# Mutational Analysis of a Nanobody Against a Sugar Fermentation Stimulation Protein Homolog

The surface covered by this nanobody is a stretch of β-strands, rich in hydrophobic side chains and bordered by polar and charged residues. It belongs to a sugar/maltose fermentation stimulation protein homolog from Gammaproteobacteria, of which the sequence used may be a single domain.

Target sequence: MKYGQENSRVDILLQDSDRADCYIEVKSVTLLDEGNTGQGYFPDAKTTRGQKHLRELTEMVQSGHRAVLFFAVLHSGIEKVSAAHHIDAKYSQLLEQARQAGVEVICYKAAFSDNEMALTSALDFIQK

Starting nanobody: EVQLVESGGGLVQAGGSLRLSCVASGISFGFIFAAWYRQPPGNERDWVATILARLLFYADSVKGRFTVSRDNAKNTLYLQMNSLEPEDTATYYCWDYFGNIWGQGTLVTVSS

Predicted structure:
């Protein structure tokens, strides 16, 4: 794939003829910790597809490209995001490895009103 | 429903500058994840620039000459194009990821 936001398994692939590709994956975060502590988690279920995406992002960084994992946080009660080790330990391990390899993790809180969505503020990703 | 409307295209001489605007009406996504693309005559649509939160990405062919930015108060995405070359002639489109929507395009023609 030469370029395009419509690239199938990676949400966004940014290419140019010179190189320095950037691979971007977007995930929605909806799971708030049972204690209502402001702690959000991803994933909300075991996700072999999500695990595959993390390996792909890591491979891209190891090949000299940039890779970004963007969490769109869709629950108003979430104030920070972590990988849900208690739900998908493999995903959690792969995410830690991806971050250490240089995959950039960005979290933004979304707000909904009157069928509108707006991304309102940056949130921290917390490694547990 | 969301509409994206590009403006600011036109005819300009090589070496000149233009600023394109993309205004979102309806549901606002704030252009947190948005991009500019261009389609040269007779060619496929090429990626130009992306803004993702605070991160900026540019195609190598436009680095140093083009700047993407946004103004959330005006619900507008911008593309500042400097040092234009005839090869920049294209219809320019904005795209918003969260809306999964494209604008209609604005034509930029750069004469030698």
């Amino acid at each position: 794939m030469k370029y395009g936001q419509e690239n199938s398994r990676v949400d966004i692939l940014l290419q140019d003829s010179d190189r320095a590709d950037c691979y971007i994956e977007v995930k929605s975060v909806t799971l708030l910790d049972e204690g209502n502590t402001g702690q959000g988690y991803f994933p909300d279920a075991k996700t072999t597809r999500g695990q595959k995406h993390l390996r792909e992002l890591t491979e891209m960084v190891q090949s000299g490209h940039r890779a970004v994992l963007f969490f769109a946080v869709l629950h108003s009660g979430i104030e920070k995001v972590s990988a849900a080790h208690h739900i998908d330990a493999k995903y959690s391990q792969l995410l830690e490895q991806a971050r250490q390899a240089g995959v950039e993790v960005i979290c933004y809180k979304a707000a909904f009103s009157d069928n509108e969505m707006a991304l309102t503020s940056a949130l921290d990703f917390i490694q547990k | 429903e969301v509409q994206l409307v590009e403006s600011g295209g036109g005819l300009v001489q090589a070496g000149g500058s233009l600023r394109l605007s993309c205004v979102a009406s309806g549901i606002s996504f704030g252009f947190i994840f948005a991009a500019w693309y261009r389609q040269p005559p007779g060619n496929e649509r090429d990626w130009v620039a992306t803004i993702l939160a605070r991160l900026l990405f540019y195609a190598d062919s436009v680095k140093g000459r083009f700047t993407v930015s946004r103004d959330n108060a005006k619900n507008t995405l911008y593309l500042q194009m400097n040092s234009l070359e005839p090869e920049d002639t294209a219809t320019y489109y904005c795209w918003d990821y969260f809306g999964n929507i494209w604008g209609q395009g604005t034509l930029v023609t750069v004469s030698s």

Numbering is sequential along each chain and follows no antibody scheme. All structures and binding changes described here are computational predictions, with none measured in the laboratory.

Initially, the binder's CDR1 lies beside target Glu116, Met117 and Leu119, CDR2 covers a patch including target Leu14, Ile24 and Phe70, and CDR3 reaches target Asp11, Ile12 and Val26. Each variant is made from, and compared with, the best design so far, called the parent.

## 1. S28T + F33L + R54D

For S28T + F33L + R54D, the model expects binding to rise. In CDR1, Phe33 rests against target Ile12, Ile24 and Val26, whereas the smaller Leu33 keeps only Ile12. Binder position 28 still only grazes the target, and position 54 in CDR2 makes no lasting contact. These contacts do not explain the gain, and all three mutations pass into the new parent.

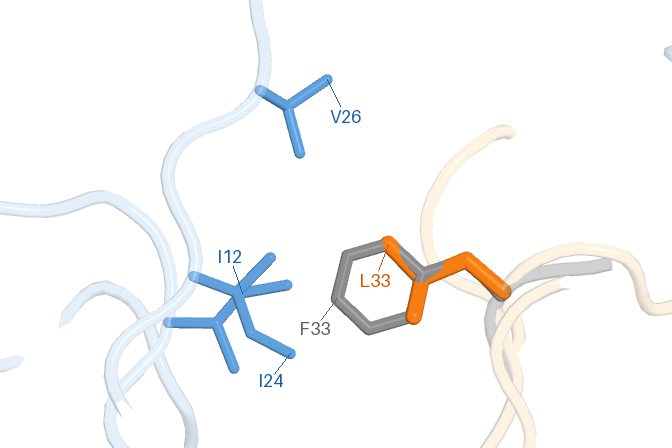
F33L beside target Ile12, Ile24 and Val26, with the old side chain gray, the new one orange and target residues blue. Only one of the repeated predictions is pictured each time, with dashes for its possible hydrogen bonds; the text counts only contacts that most of the models share.

## 2. G26N

G26N has no appreciable effect on predicted binding. Gly26 in CDR1 has no stable partner, and asparagine merely brushes target Glu116, while binder Ile27 and Phe29 lose their packing against target Asn115 and Met117. The parent is retained.

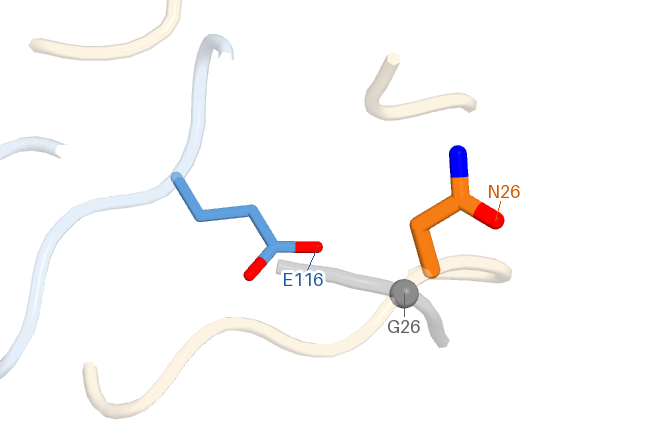
G26N beside target Glu116.

## 3. A59S + Y97D

Predicted binding with A59S + Y97D worsens sharply. In the parent, Ala59 of CDR2 touches target Asp16, and Tyr97 of CDR3 hydrogen-bonds to target Asp11 while covering Ile12 and Val26. The variant cannot be placed reliably. An aspartate at 97 would remove the ring and might repel target Asp11, although the two mutations are not separated here.

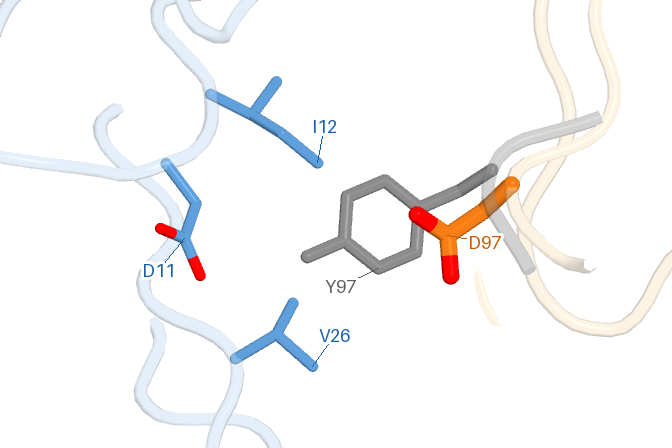
Y97D laid onto the parent's pose, with target Asp11, Ile12 and Val26.

## 4. Y97M

For Y97M, the model expects binding to fall steeply. No dependable complex emerges, and this time the loss of binder Tyr97 alone is responsible. Methionine is hydrophobic but has neither a flat ring for target Ile12 and Val26 nor a hydroxyl for Asp11, which suggests that nonpolar bulk is insufficient.

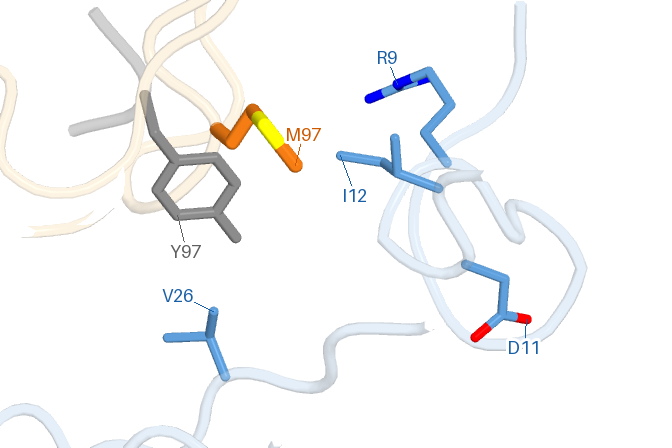
Y97M with target Arg9, Asp11, Ile12 and Val26.

## 5. T28S + Y97S

T28S + Y97S greatly weakens predicted binding, and the binder's placement becomes uncertain. Binder Thr28 has only glancing contacts in the parent, so the loss of Tyr97 is the likelier cause. Serine retains a hydroxyl but is probably too short to reach target Asp11 or cover the adjacent hydrophobic residues.

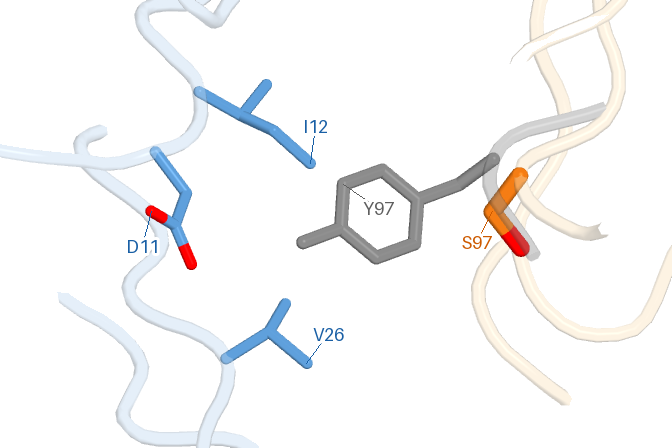
Y97S laid onto the parent's pose, with target Asp11, Ile12 and Val26.

## 6. F29I + L33F + L52Y

Modelled binding with F29I + L33F + L52Y worsens severely. In the parent, Phe29 meets target Met117, Leu33 meets target Ile12, and Leu52 of CDR2 sits against target Ile24 and Phe70. The variant gives no trustworthy structure for comparison. A larger, more polar tyrosine may fit poorly at 52, but either CDR1 mutation could also contribute.

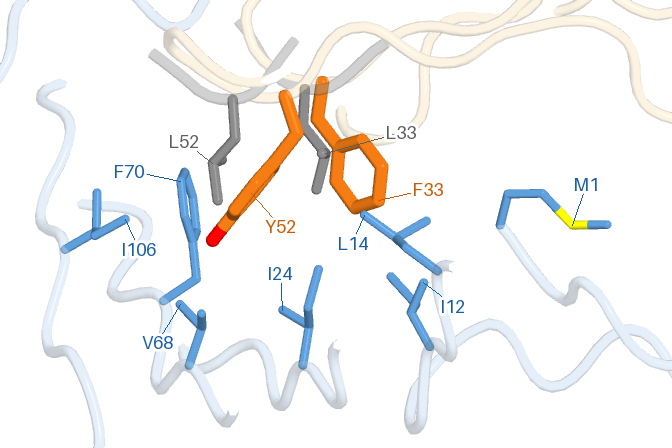
L52Y and L33F amid target residues including Ile12, Ile24, Val68 and Phe70.

## 7. T50M + L55I

For T50M + L55I, the model expects binding to rise. In CDR2, Thr50 reaches only target Leu14, whereas the longer, nonpolar Met50 also reaches Ile12. Ile55 largely withdraws from target Ile106.

The binder shifts, forming backbone hydrogen bonds from its Thr28 and Gly30 to target Asn115 and Met117, and a hydrogen bond from framework Trp47 to the backbone of target Gln15. In exchange, binder Phe57 and Ala59 lose some packing. Methionine plausibly suits this hydrophobic patch better than threonine, and both mutations are carried forward.

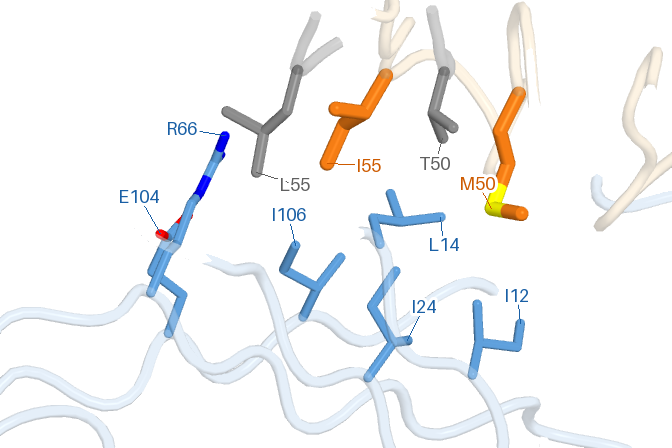
T50M and L55I with target Ile12, Leu14, Ile24, Arg66, Glu104 and Ile106.

## 8. T28S + M50T + L56I

T28S + M50T + L56I weakens predicted binding. Restoring binder Thr50 gives up target Ile12, and the binder moves, losing the hydrogen bonds made by its residues 28, 30 and 47. Position 56 in CDR2 has no stable contact with either side chain. The result is consistent with a role for Met50, though T28S may share the cost.

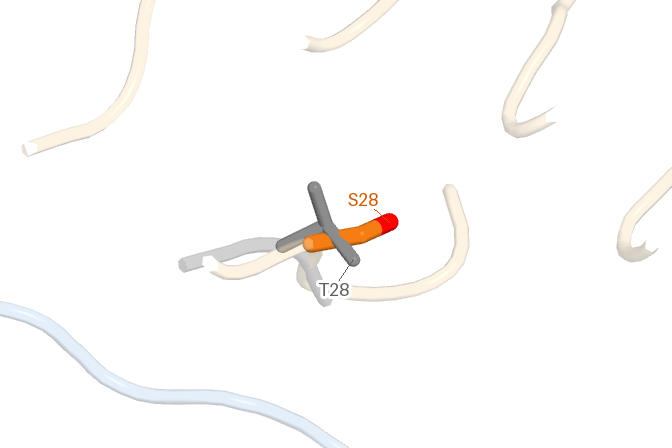
T28S, with the parent laid onto the new pose and no target residue close enough to draw.

## 9. I55L

Predicted binding with I55L holds. Binder Leu55 regains target Ile106, and Phe57 recovers target Cys22 and Arg66, without evident benefit. Because this reversal is neutral, T50M probably accounts for the gain in variant 7. The parent keeps Ile55.

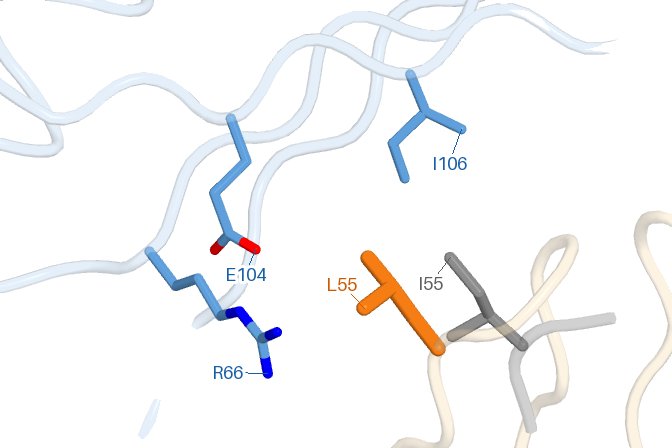
I55L with target Arg66, Glu104 and Ile106.

## 10. A59V

For A59V, the model expects binding to rise. Binder Ala59 only skims target Asp16 and Arg19, whereas valine packs against Asp16, a contact that the neighbouring framework Asp60 relinquishes. The branched side chain may fill the gap beside this target loop more completely. Val59 joins the parent.

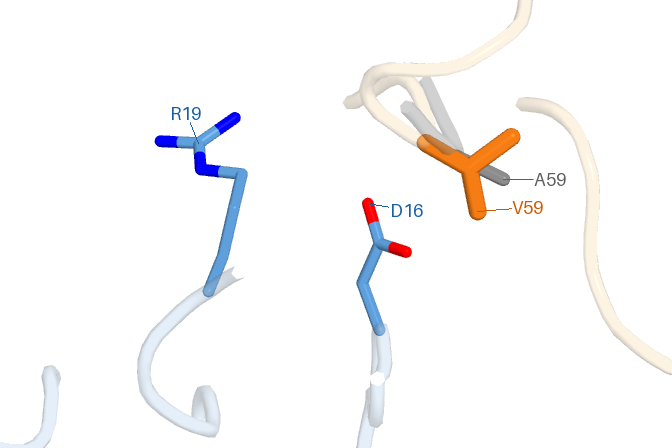
A59V with target Asp16 and Arg19.

## 11. T28S + F29S

T28S + F29S leaves predicted binding about the same. Binder Ser28 keeps the backbone hydrogen bond to target Met117 but loses that to Asn115, and Ser29 makes only light contact where phenylalanine lay against Met117. The aromatic ring thus appears dispensable, but neither mutation is adopted from this variant.

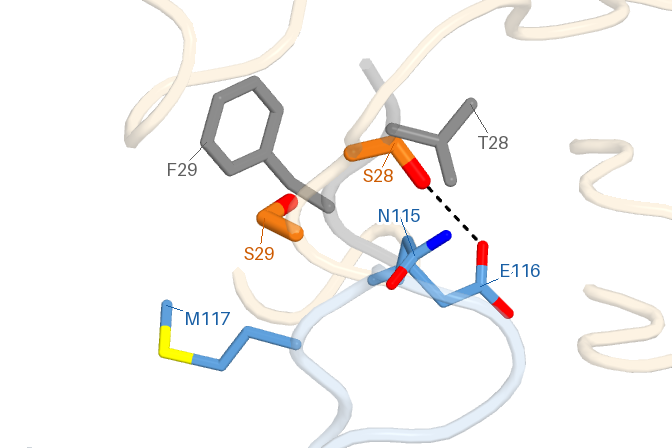
T28S and F29S with target Asn115, Glu116 and Met117.

## 12. I55L + W95Y

Computed binding with I55L + W95Y worsens sharply, leaving no reliable arrangement of the chains. In the parent, Ile55 contacts target Ile106, and Trp95 of CDR3 contacts target Ile12. Since I55L alone is neutral in an earlier parent, W95Y is the probable cause, perhaps because tyrosine cannot fill the space of the broader indole.

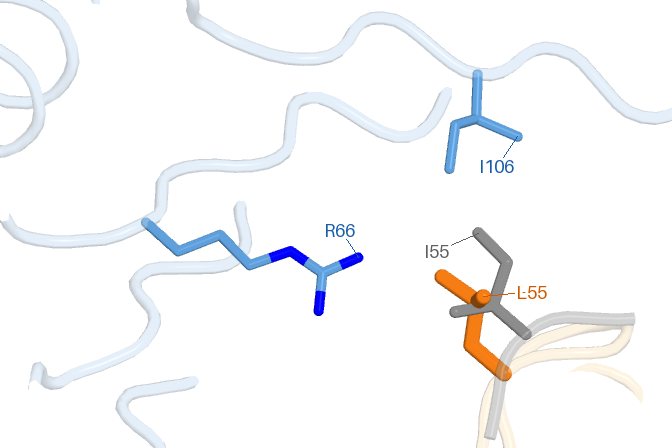
I55L with target Arg66 and Ile106.

## 13. L33F + V59A

For L33F + V59A, the model expects a large fall in binding. Binder Phe33 adds target Ile24 and Val26 to its contact with Ile12, while Ala59 loosens against target Asp16. Undoing the favorable valine probably explains part of the loss, and its size suggests that phenylalanine is also unfavorable despite touching more of the target.

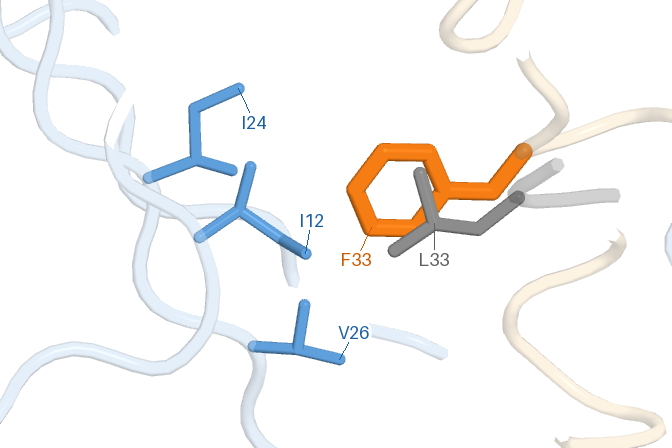
L33F with target Ile12, Ile24 and Val26.

## 14. F98L

F98L weakens predicted binding. Phe98 of CDR3 presses against target Val26 and Met117, but leucine only just reaches Val26 and Ala72. Binder Leu33 also moves from target Ile12 to Val26 and Phe70. The aromatic ring seems to span a hydrophobic space that leucine underfills.

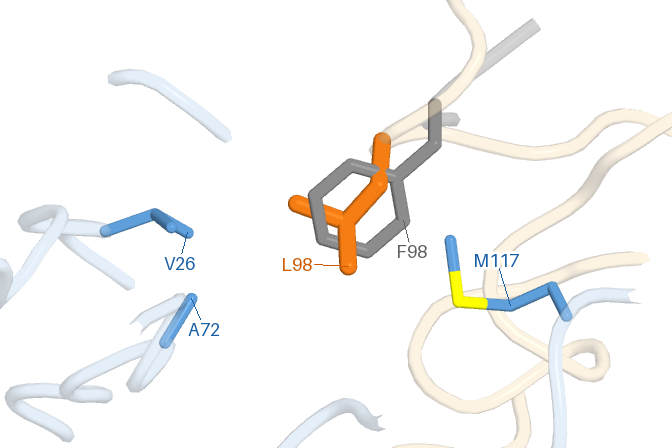
F98L with target Val26, Ala72 and Met117.

## 15. F29S

Predicted binding with F29S improves. Where binder Phe29 leans on target Met117, Ser29 lies against Leu119 and forms a backbone hydrogen bond with it. The binder shifts so that its Gly26 bonds to the backbone of target Met117 and its Ile27 covers Glu116 and Met117. The earlier bonds from binder Thr28 to target Asn115 and from binder Gly30 to target Met117 disappear.

Removing the ring may let CDR1 pair with this strand in a better register. Variant 11 differs only by having Ser28, so the benefit appears to depend on Thr28. This variant becomes the parent.

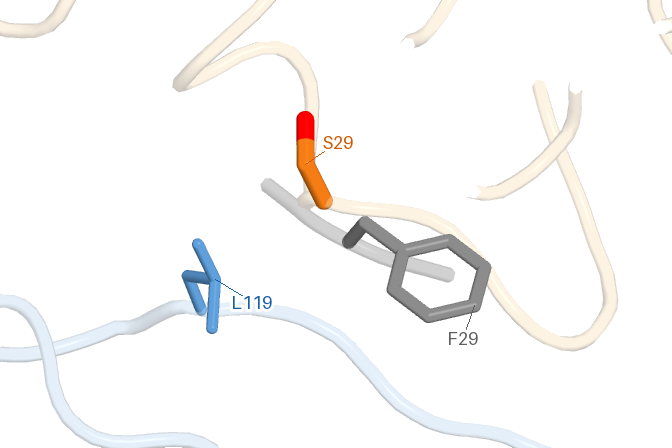
F29S beside target Leu119, with the previous parent laid onto the new pose.

## 16. I32A

For I32A, the model expects binding to hold. Ile32 of CDR1 contacts target Phe70, Tyr108 and Leu119, whereas alanine retains only Leu119, which binder Phe98 ceases to contact. The contacts do not explain why so much packing can be spared. Ile32 stays in the parent.

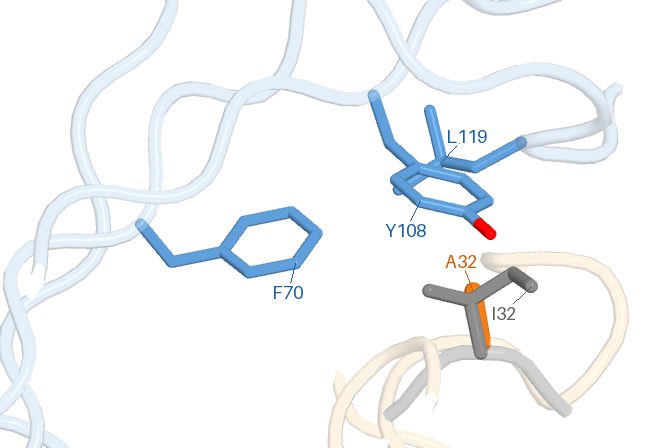
I32A with target Phe70, Tyr108 and Leu119.

## 17. L33T + I55L

L33T + I55L weakens modelled binding. Binder Leu33 sits on target Val26 and Phe70, but threonine only grazes Ile12 and Phe70. Binder residue 55 trades target Arg66 for Ile106. As the binder shifts, CDR2 gains packing while Gly26 and Ile27 of CDR1 lose their hold on target Met117. Given the earlier neutrality of I55L, the shorter, more polar threonine is the likelier cause.

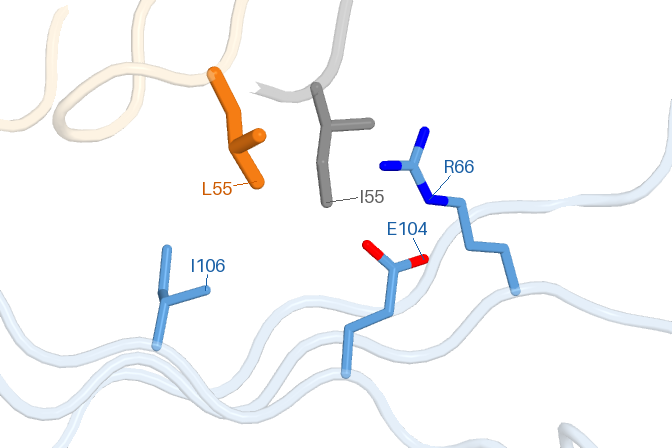
I55L with target Arg66, Glu104 and Ile106.

## 18. L33E

Predicted binding with L33E worsens drastically, and no credible complex is obtained. Glutamate in place of binder Leu33 would set a charge against target Val26 and Phe70, where the cost of shedding water would probably go uncompensated.

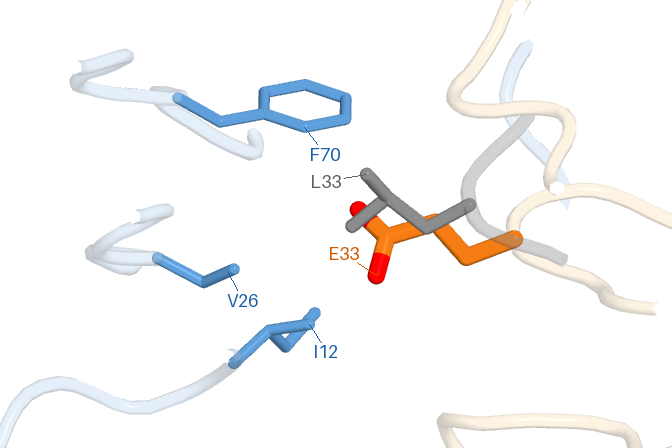
L33E with target Ile12, Val26 and Phe70.

## 19. G26S + T28I + W95N

For G26S + T28I + W95N, the model expects binding to fall steeply. Binder positions 26 and 28 both lose their hydrogen bonds to target Met117. Trp95, which touches target Met1 in this parent, gives way to an asparagine with no stable contact, and binder Tyr97 loses its bond to target Asp11. With CDR1 and CDR3 disturbed together, the loss cannot be assigned to one mutation.

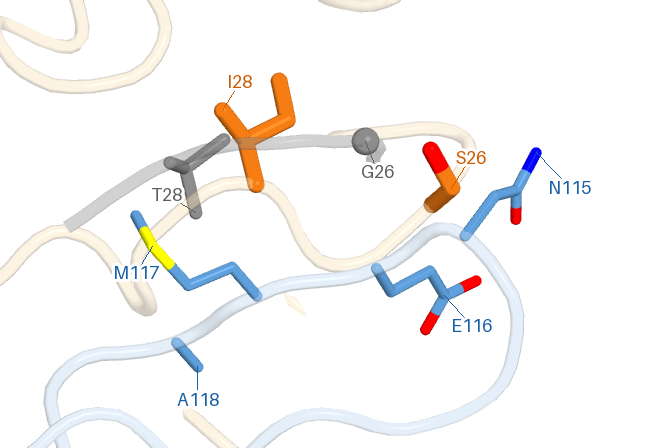
T28I and G26S with target Asn115, Glu116, Met117 and Ala118.

## The resulting design and the target's preferences

The best design is variant 15, which carries S28T + F29S + F33L + T50M + R54D + L55I + A59V. It is predicted to bind far better than the starting nanobody, and its interface is modelled with confidence.

Final sequence: EVQLVESGGGLVQAGGSLRLSCVASGITSGFILAAWYRQPPGNERDWVAMILADILFYVDSVKGRFTVSRDNAKNTLYLQMNSLEPEDTATYYCWDYFGNIWGQGTLVTVSS

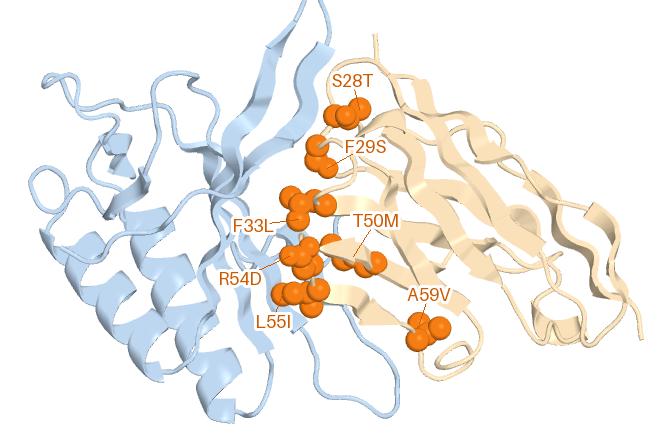
The final complex, with the target pale blue, the binder pale orange and side chains that differ from the start as orange spheres.

The predictions favor a binder that covers the target's hydrophobic strands with well-fitted nonpolar side chains. In CDR3, these are Tyr97, which combines packing with a hydrogen bond to target Asp11, Phe98 and, on less direct evidence, Trp95. Leucine appears to suit binder position 33, and methionine at 50 reaches across target Ile12, Leu14 and Ile24. Binder Leu52 fills the adjoining patch, although it is never tested alone.

At the margins, the predictions favor binder Val59 against target Asp16, and a CDR1 whose Gly26, Thr28 and small Ser29 pair with the backbone of target Met117 and Leu119. Binder position 32 tolerates alanine, and position 55 accepts either leucine or isoleucine. The predictions disfavor replacing the CDR3 aromatics at 95, 97 and 98, and placing a negative charge at position 33, where a small polar residue or a bulky ring is probably also best avoided.